Student: This site on a Bacillota abasic site processing protein mixes greasy methionines and leucines with charged side chains and asparagines. How can a nanobody cover the nonpolar parts without stranding polar groups away from water?

The target sequence is: MCSRYYIDLDMMEEISRVVQNIDGRIRLTQGDIRPTDVAPVIGQSEHRLELGMCRWGYPLSKGKNPVINARVETVMDKPSFQNGILYHRLLIPAGGFYEWNSLKEKSTFTRPDSSVLYMAGFCDWFENERRFVILTTTANNSMKKIHDRMPLILEREQITDWFDNNKMPVLLRQTPTLLNRQTEYEQQSLFS

The starting nanobody is: QVQLVESGGALVQPGGSLRLSCAASGFPFGTLTTSWYRQAPGKEREWVAAIFIPLDNVSYEDSVKGRFTISRDDARNTVYLQMNSLKPEDTAVYYCARIYLIGNEFEKYWGQGTQVTVSS

This is the structural model for those sequences.
């Protein structure tokens, strides 16, 4: 389950070539994004891709932690997620994300070429603010030894298709490309 | 125009079985999901089970997993919910719903419901 990712300022160069509009009020702070943080997200308005801000996590149960992920296998049917996946899809750009194995050892996942990761997700309105969740799918071979789920990650050429109602259902089926994994603990084993 | 009709609801004893049907008429191609929901008196409607056509993937709410099975008959444009080992807490009006993608538009349809009563 993806529960932490990071952004860096180098992402803005790539993102500026992807989106048509950037909200001039956005203040991108480099660093980790955790549940309940406000983070940059890519959405579509009037056929234009826009970078905006949105808080991570659906507040579905009073007094409980927010829901931060949705599984591709059930997202179309869960009442809480249906409006978002059908009408309010987002991409969540990241430099990389973190996952912990059963021994609580941290791994960092990035693209092999260090370009932006586009995690698929969606949002809805709660009270007077938007909230987003990140879609998850079955982990691929680069990740399955660490965790059995991974973010649904799209390639740059699929960004327009994610916002196309005719193409979105097919993208829910895809297995993400392999990721680069780094951890300090495996480096120790190589020296022994 | 799409219409969904549920059938098969009845009064049954605990431990019994029922099969619900969701038949569609006026059906265009483009079905994305067929889902079952239920609503007990005084409670909110809750999701029970679904089939997602593009992945040919079935899913169940935890309390019914292992007891309920969703299946389909494409020739009759019908989706079934086989309910086994019924319990008094399964008493509800059962609704089917479908989401279609027609052209570039999502369309959602609901049936009128069928009553399932498990006597205790």
């Amino acid at each position: 389950m993806c529960s932490r990712y990071y952004i860096d300022l180098d992402m803005m160069e790539e993102i500026s070539r992807v989106v048509q509009n950037i909200d001039g009020r956005i203040r991108l702070t480099q660093g980790d994004i955790r549940p309940t943080d406000v983070a940059p997200v890519i959405g579509q308005s009037e056929h234009r891709l826009e970078l905006g801000m949105c808080r991570w996590g659906y507040p579905l149960s009073k007094g409980k932690n927010p829901v931060i992920n949705a599984r591709v296998e059930t997202v179309m049917d869960k009442p809480s997620f249906q409006n978002g996946i059908l009408y309010h899809r987002l991409l969540i750009p990241a430099g990389g994300f973190y996952e912990w194995n059963s021994l609580k050892e941290k791994s960092t996942f990035t693209r092999p070429d260090s370009s932006v990761l586009y995690m698929a997700g969606f949002c809805d309105w709660f009270e007077n603010e938007r909230r987003f969740v990140i879609l998850t799918t079955t982990a691929n071979n680069s990740m399955k030894k660490i965790h059995d789920r991974m973010p649904l990650i799209l390639e740059r050429e699929q960004i327009t298709d994610w916002f196309d109602n005719n193409k979105m259902p097919v993208l829910l089926r895809q297995t993400p490309t392999l990721l680069n994994r780094q951890t300090e603990y495996e480096q120790q084993s190589l020296f022994s | 125009q799409v219409q969904l009709v549920e059938s098969g609801g009845a009064l049954v004893q605990p431990g019994g079985s029922l099969r619900l049907s969701c038949a569609a008429s006026g059906f265009p191609f483009g079905t994305l999901t067929t889902s079952w929901y239920r609503q007990a008196p005084g409670k909110e409607r809750e999701w029970v089970a679904a089939i997602f056509i593009p992945l040919d993937n079935v899913s169940y709410e935890d309390s019914v997993k292992g007891r309920f099975t969703i299946s389909r008959d494409d020739a009759r444009n019908t989706v079934y919910l086989q309910m086994n080992s019924l319990k008094p807490e399964d008493t509800a009006v059962y609704y089917c719903a479908r989401i279609y993608l027609i052209g570039n538009e999502f369309e959602k349809y609901w049936g009128q419901g069928t009553q399932v009563t498990v006597s205790s």

Tutor: We can examine that by comparing each variant with its parent, the best design so far. All structures and outcomes here are computed, and none is a laboratory measurement. Numbering runs sequentially along each chain rather than following an antibody scheme.

Student: What happens with Leu32 to Lys in the binder's CDR1 loop, Phe52 to Glu and Leu55 to Ile in CDR2, and Asn104 to Ile in CDR3?

Tutor: Computed binding goes down sharply. In the parent, Leu32 rests on target Pro169, Phe52 on target Met76 and Leu172, and Leu55 on target Arg173, while Asn104 hydrogen-bonds to target Asn165 and Asn166. The variant cannot be placed reliably. Putting charges against nonpolar surface may be costly, but the four swaps cannot be separated.

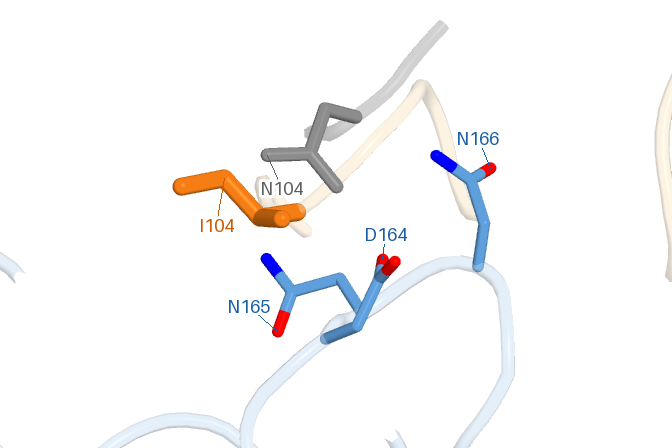
Asn104 to Ile is laid onto the parent's pose near target Asp164, Asn165 and Asn166, with the old side chain gray, the new one orange and target residues blue. In every panel, a dashed line is a polar contact in that particular model; only those that persist from model to model count as bonds in the text.

Student: What about Ser59 to Thr in CDR2 with Phe106 to Tyr in CDR3?

Tutor: That is a large predicted loss. The parent's Ser59 only grazes target Glu73 and Thr74, whereas Phe106 nestles among target Leu86, Tyr87, Asn165 and Met168. A hydroxyl may suit that largely nonpolar patch poorly, though the variant's pose is too uncertain to tell.

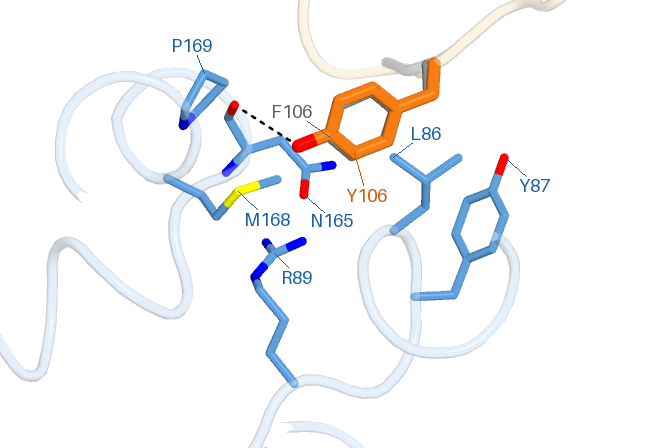
Phe106 to Tyr is shown with target Leu86, Tyr87, Asn165 and Met168.

Student: And Pro54 to Leu with Leu55 to Phe, both in CDR2?

Tutor: This variant ranks higher and becomes the parent. Pro54 hardly reaches the target, but Leu54 lies against its Pro169, Leu172 and Arg173. Phe55 keeps the contact with target Arg173 and adds Val72, Glu73 and Leu172. Even charged residues offer carbon stems to lean on, and the broader packing seems to outweigh the loss of hydrogen bonds from binder Ser35 and Tyr37 to target Asp77.

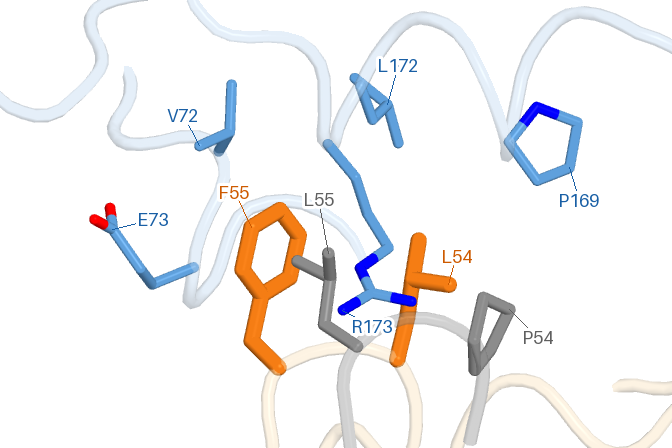
Pro54 to Leu and Leu55 to Phe appear beside target Val72, Glu73, Pro169, Leu172 and Arg173.

Student: How does Asn57 to Val in CDR2 fare with Ile99 to Leu in CDR3?

Tutor: Computed binding is about level, so the parent stays. Val57 settles against target Glu73, which Asn57 merely brushes, while Leu99 keeps target Leu86 but gives up Gln82. Target Asp77 trades a hydrogen bond with binder Thr33 for one with the backbone of binder Phe52. These changes may cancel.

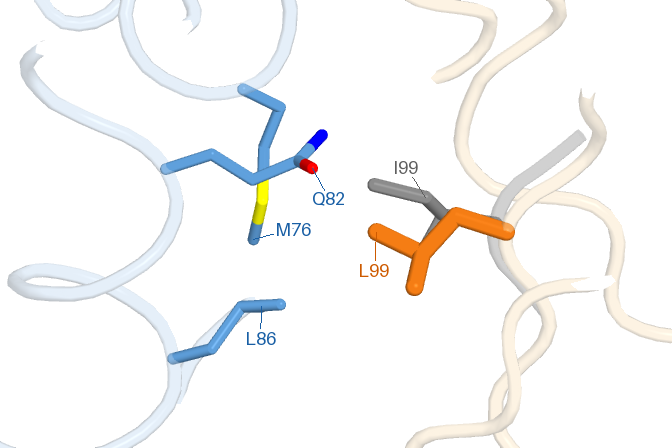
Ile99 to Leu is shown with target Met76, Gln82 and Leu86.

Student: Suppose the swaps are Phe55 to Asn and Phe106 to His?

Tutor: The variant scores far below the parent and has no dependable pose. One parent ring covers the patch around target Val72 and Leu172, the other the patch around target Leu86 and Met168. Smaller, more polar replacements probably cover these less well, although their separate costs are unknown.

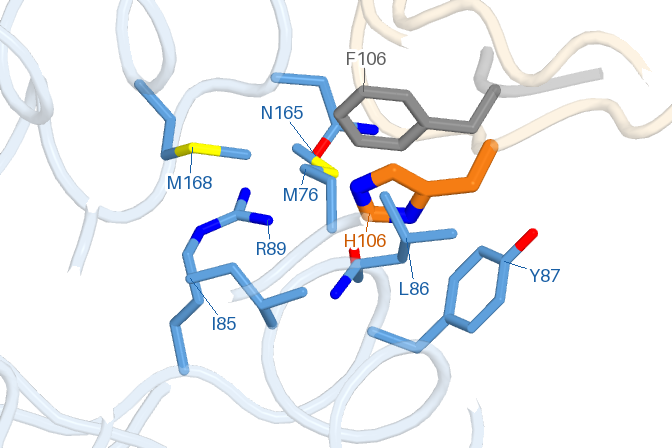
Phe106 to His is laid onto the parent's pose near target Leu86, Tyr87, Asn165 and Met168.

Student: What comes of Thr33 to Val in CDR1, Val58 to Pro in CDR2, and Gly103 to Asn and Asn104 to Gly in CDR3?

Tutor: A predicted gain, and all four carry forward. Val33 stays on target Met76 but lacks threonine's hydrogen bond to target Asp77, which Pro58 now skims. Positions 103 and 104 lose their bonds to target Asn166, though Gly104 retains a backbone bond to target Asn165. Binder Phe52 gains a backbone bond to Asp77. The contacts don't readily explain the gain; moving a glycine and adding a proline might favor better-fitting loop shapes.

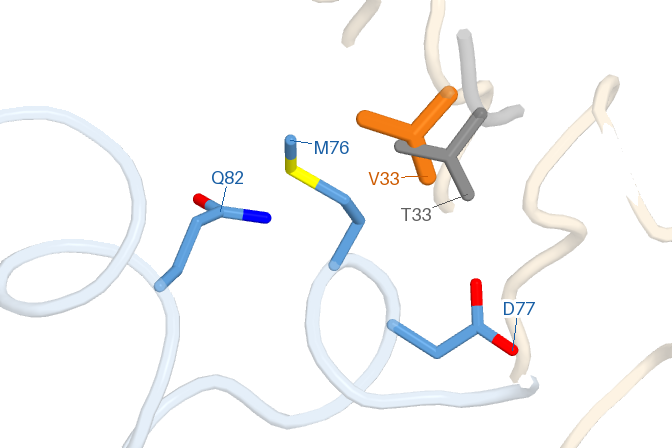
Thr33 to Val appears with target Met76, Asp77 and Gln82.

Student: What about Ile51 to Tyr in CDR2, together with Gly104 to Phe?

Tutor: It is predicted to bind more weakly. Either residue at 51 only grazes target Asp77. Phe104 keeps the backbone bond to target Asn165 and adds packing on Asn166, but binder Leu32 comes off target Pro169. Extra bulk may buy one contact while disturbing the fit elsewhere.

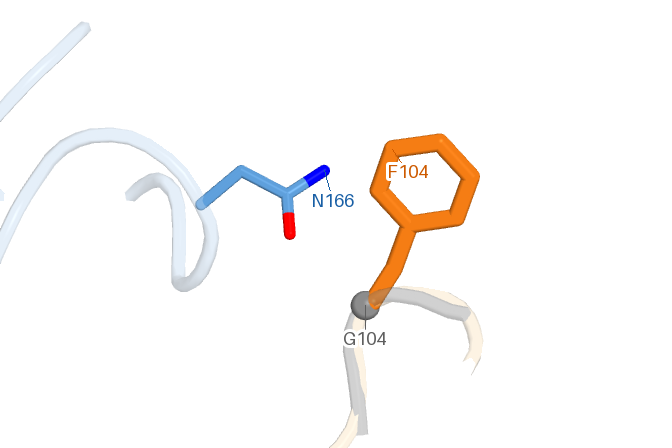
Gly104 to Phe is shown beside target Asn166.

Student: And Pro28 to Thr alone, in CDR1?

Tutor: Computed binding is essentially unchanged, and Pro28 stays. Neither residue makes lasting contact with the target, which probably explains the indifference.

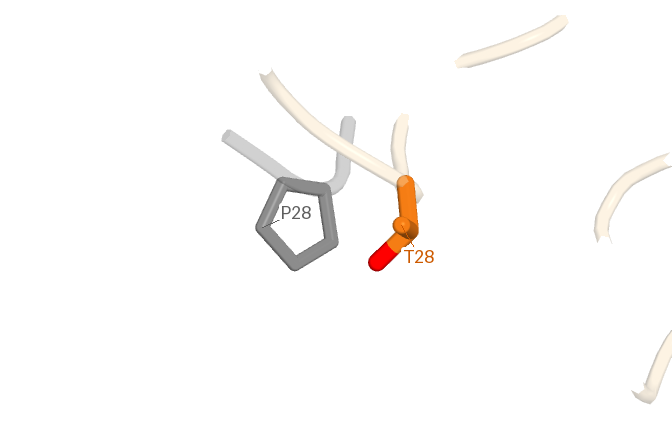
Pro28 to Thr is shown with no target residue close enough to draw.

Student: How does Val33 to Thr do alongside Phe106 to Tyr?

Tutor: It ranks lower. Val33 presses on target Met76, whereas Thr33 only brushes Met76 and Asp77. Tyr106 keeps the ring's contacts and adds a hydrogen bond to the backbone of target Asn165. A hydroxyl must shed water to enter an interface, and a new bond may not repay that cost. Either swap could be responsible.

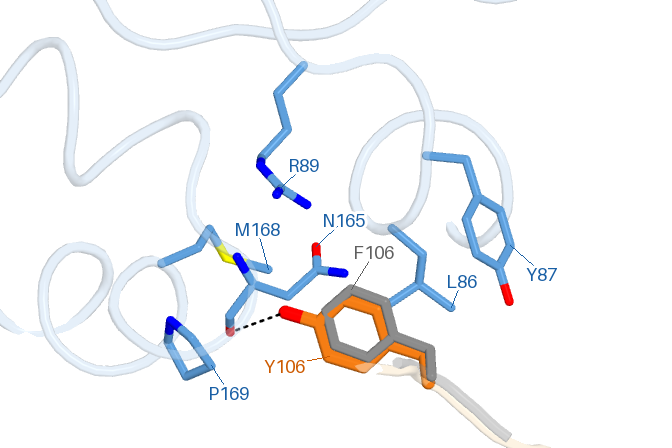
Phe106 to Tyr appears among target Leu86, Tyr87, Arg89, Asn165 and Met168.

Student: What does Asn57 to Arg do?

Tutor: It roughly ties with the parent and is not kept. Arg57 lies along target Glu73, where asparagine makes only glancing contact, but no salt bridge is predicted. Nearby opposite charges need not produce a gain.

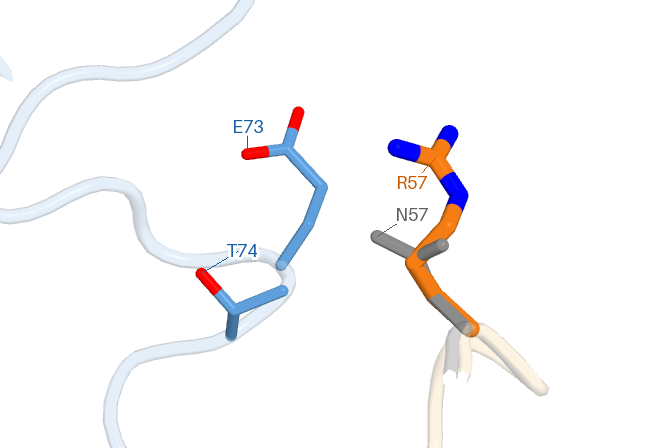
Asn57 to Arg is shown with target Glu73 and Thr74.

Student: And Asn57 to Val by itself?

Tutor: Computed binding goes up, making this the parent. Val57 turns glancing contact into packing against target Glu73 and Thr74. Backbone hydrogen bonds also appear from binder Ser59 to target Asp77 and from binder Gly104 to target Asn166. A short, branched side chain seems to fit here. The earlier tie involving this swap includes Ile99 to Leu and a different parent, so context apparently matters.

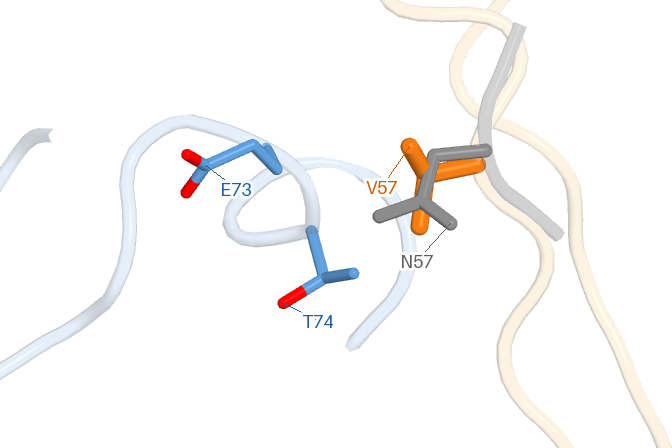
Asn57 to Val is shown with target Glu73 and Thr74.

Student: What happens with Ala50 to Tyr and Ile51 to Tyr in CDR2?

Tutor: The predicted loss is large, and no trustworthy pose emerges. The parent's small Ala50 sits directly against target Asp77, so a ring may not have room. Tyr51 also occurs in another losing variant, however, and may share the blame.

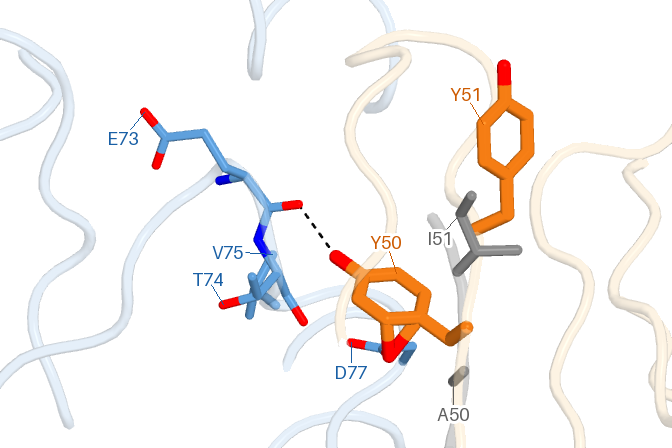
Ala50 to Tyr and Ile51 to Tyr appear near target Glu73, Thr74, Val75 and Asp77.

Student: How about Val57 to Tyr, Pro58 to His, Gly104 to His and Phe106 to Met?

Tutor: That variant ranks far lower. Its placement is uncertain, so only the old contacts guide us. It replaces the compact valine on target Glu73 and Thr74, the glycine bonded to target Asn165 and Asn166, and the ring on target Leu86 and Tyr87, and removes proline's backbone restraint. Both packing and loop shape could suffer.

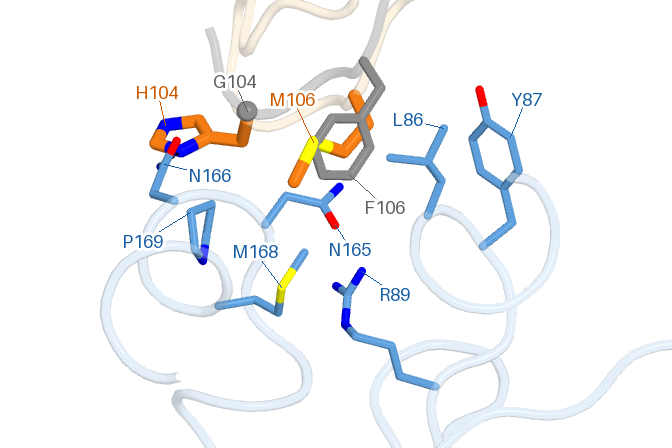
Phe106 to Met and Gly104 to His are shown with target Leu86, Tyr87, Asn165, Asn166 and Met168.

Student: And Phe55 to Tyr with Gly104 to Leu?

Tutor: Computed binding goes down steeply. Tyr55 keeps the ring's contacts and adds a hydrogen bond to the backbone of target Leu172. Leu104 leans on target Asn166 in place of glycine's bond to it. Meanwhile binder Val57 leaves target Glu73 and Thr74, and binder Ser59 loses its backbone bond to target Asp77. The larger side chains may shift the whole fit.

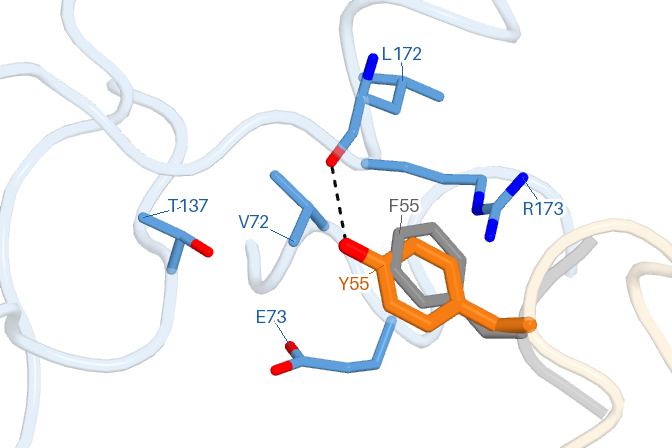
Phe55 to Tyr appears with target Val72, Glu73, Leu172 and Arg173.

Student: What about Phe52 to Asn with Ile99 to Leu?

Tutor: It is predicted to bind more tightly, and both swaps are kept. Phe52 lies on target Met76 and Leu172 and bonds to Asp77 through its backbone. Asn52 instead packs against target Asp77 and hydrogen-bonds to both it and the backbone of target Glu73. Leu99 keeps target Leu86 and leaves Gln82, which now bonds to binder Lys108. The backbone bonds from binder Ser59 to Asp77 and binder Gly104 to target Asn166 disappear. An amide with well-placed partners plausibly suits this polar spot, but neither swap is tested alone.

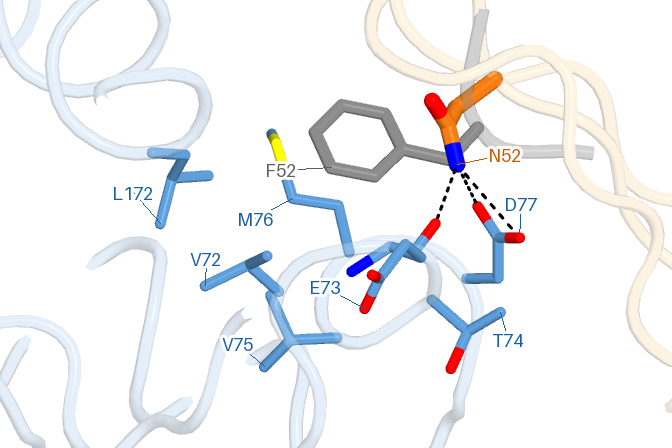
Phe52 to Asn is shown with target Glu73, Met76, Asp77 and Leu172.

Student: Which design comes out best overall?

Tutor: That one, which ranks far above the start. It carries Thr33 to Val, Phe52 to Asn, Pro54 to Leu, Leu55 to Phe, Asn57 to Val, Val58 to Pro, Ile99 to Leu, Gly103 to Asn and Asn104 to Gly.

Its sequence is: QVQLVESGGALVQPGGSLRLSCAASGFPFGTLVTSWYRQAPGKEREWVAAINILFDVPSYEDSVKGRFTISRDDARNTVYLQMNSLKPEDTAVYYCARLYLINGEFEKYWGQGTQVTVSS

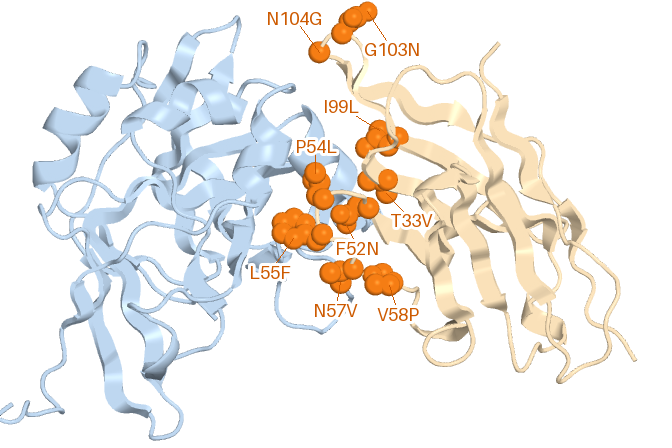
The whole final complex shows the target in pale blue and the binder in pale orange, with side chains that differ from the start as orange spheres.

Student: So what does this target want from a binder?

Tutor: The predictions favor nonpolar cover on two patches: binder Leu54 and Phe55 around target Val72, Pro169, Leu172 and Arg173, and binder Phe106, with Leu99 alongside, around target Leu86, Tyr87 and Met168. They favor compact valines at binder 33 and 57, against target Met76 and the Glu73 and Thr74 pair respectively. In the best model, target Asp77 meets the binder's small Ala50 and hydrogen-bonding Asn52 and Ser59, while binder Lys108 bonds to target Gln82 and the backbone of binder Gly104 to target Asn165.

They disfavor bulk at binder 50, 51 and 104, and replacing either phenylalanine at 55 or 106, even with a tyrosine that adds a hydrogen bond. Those cautions come from combined swaps, so the blame at any single position remains an inference.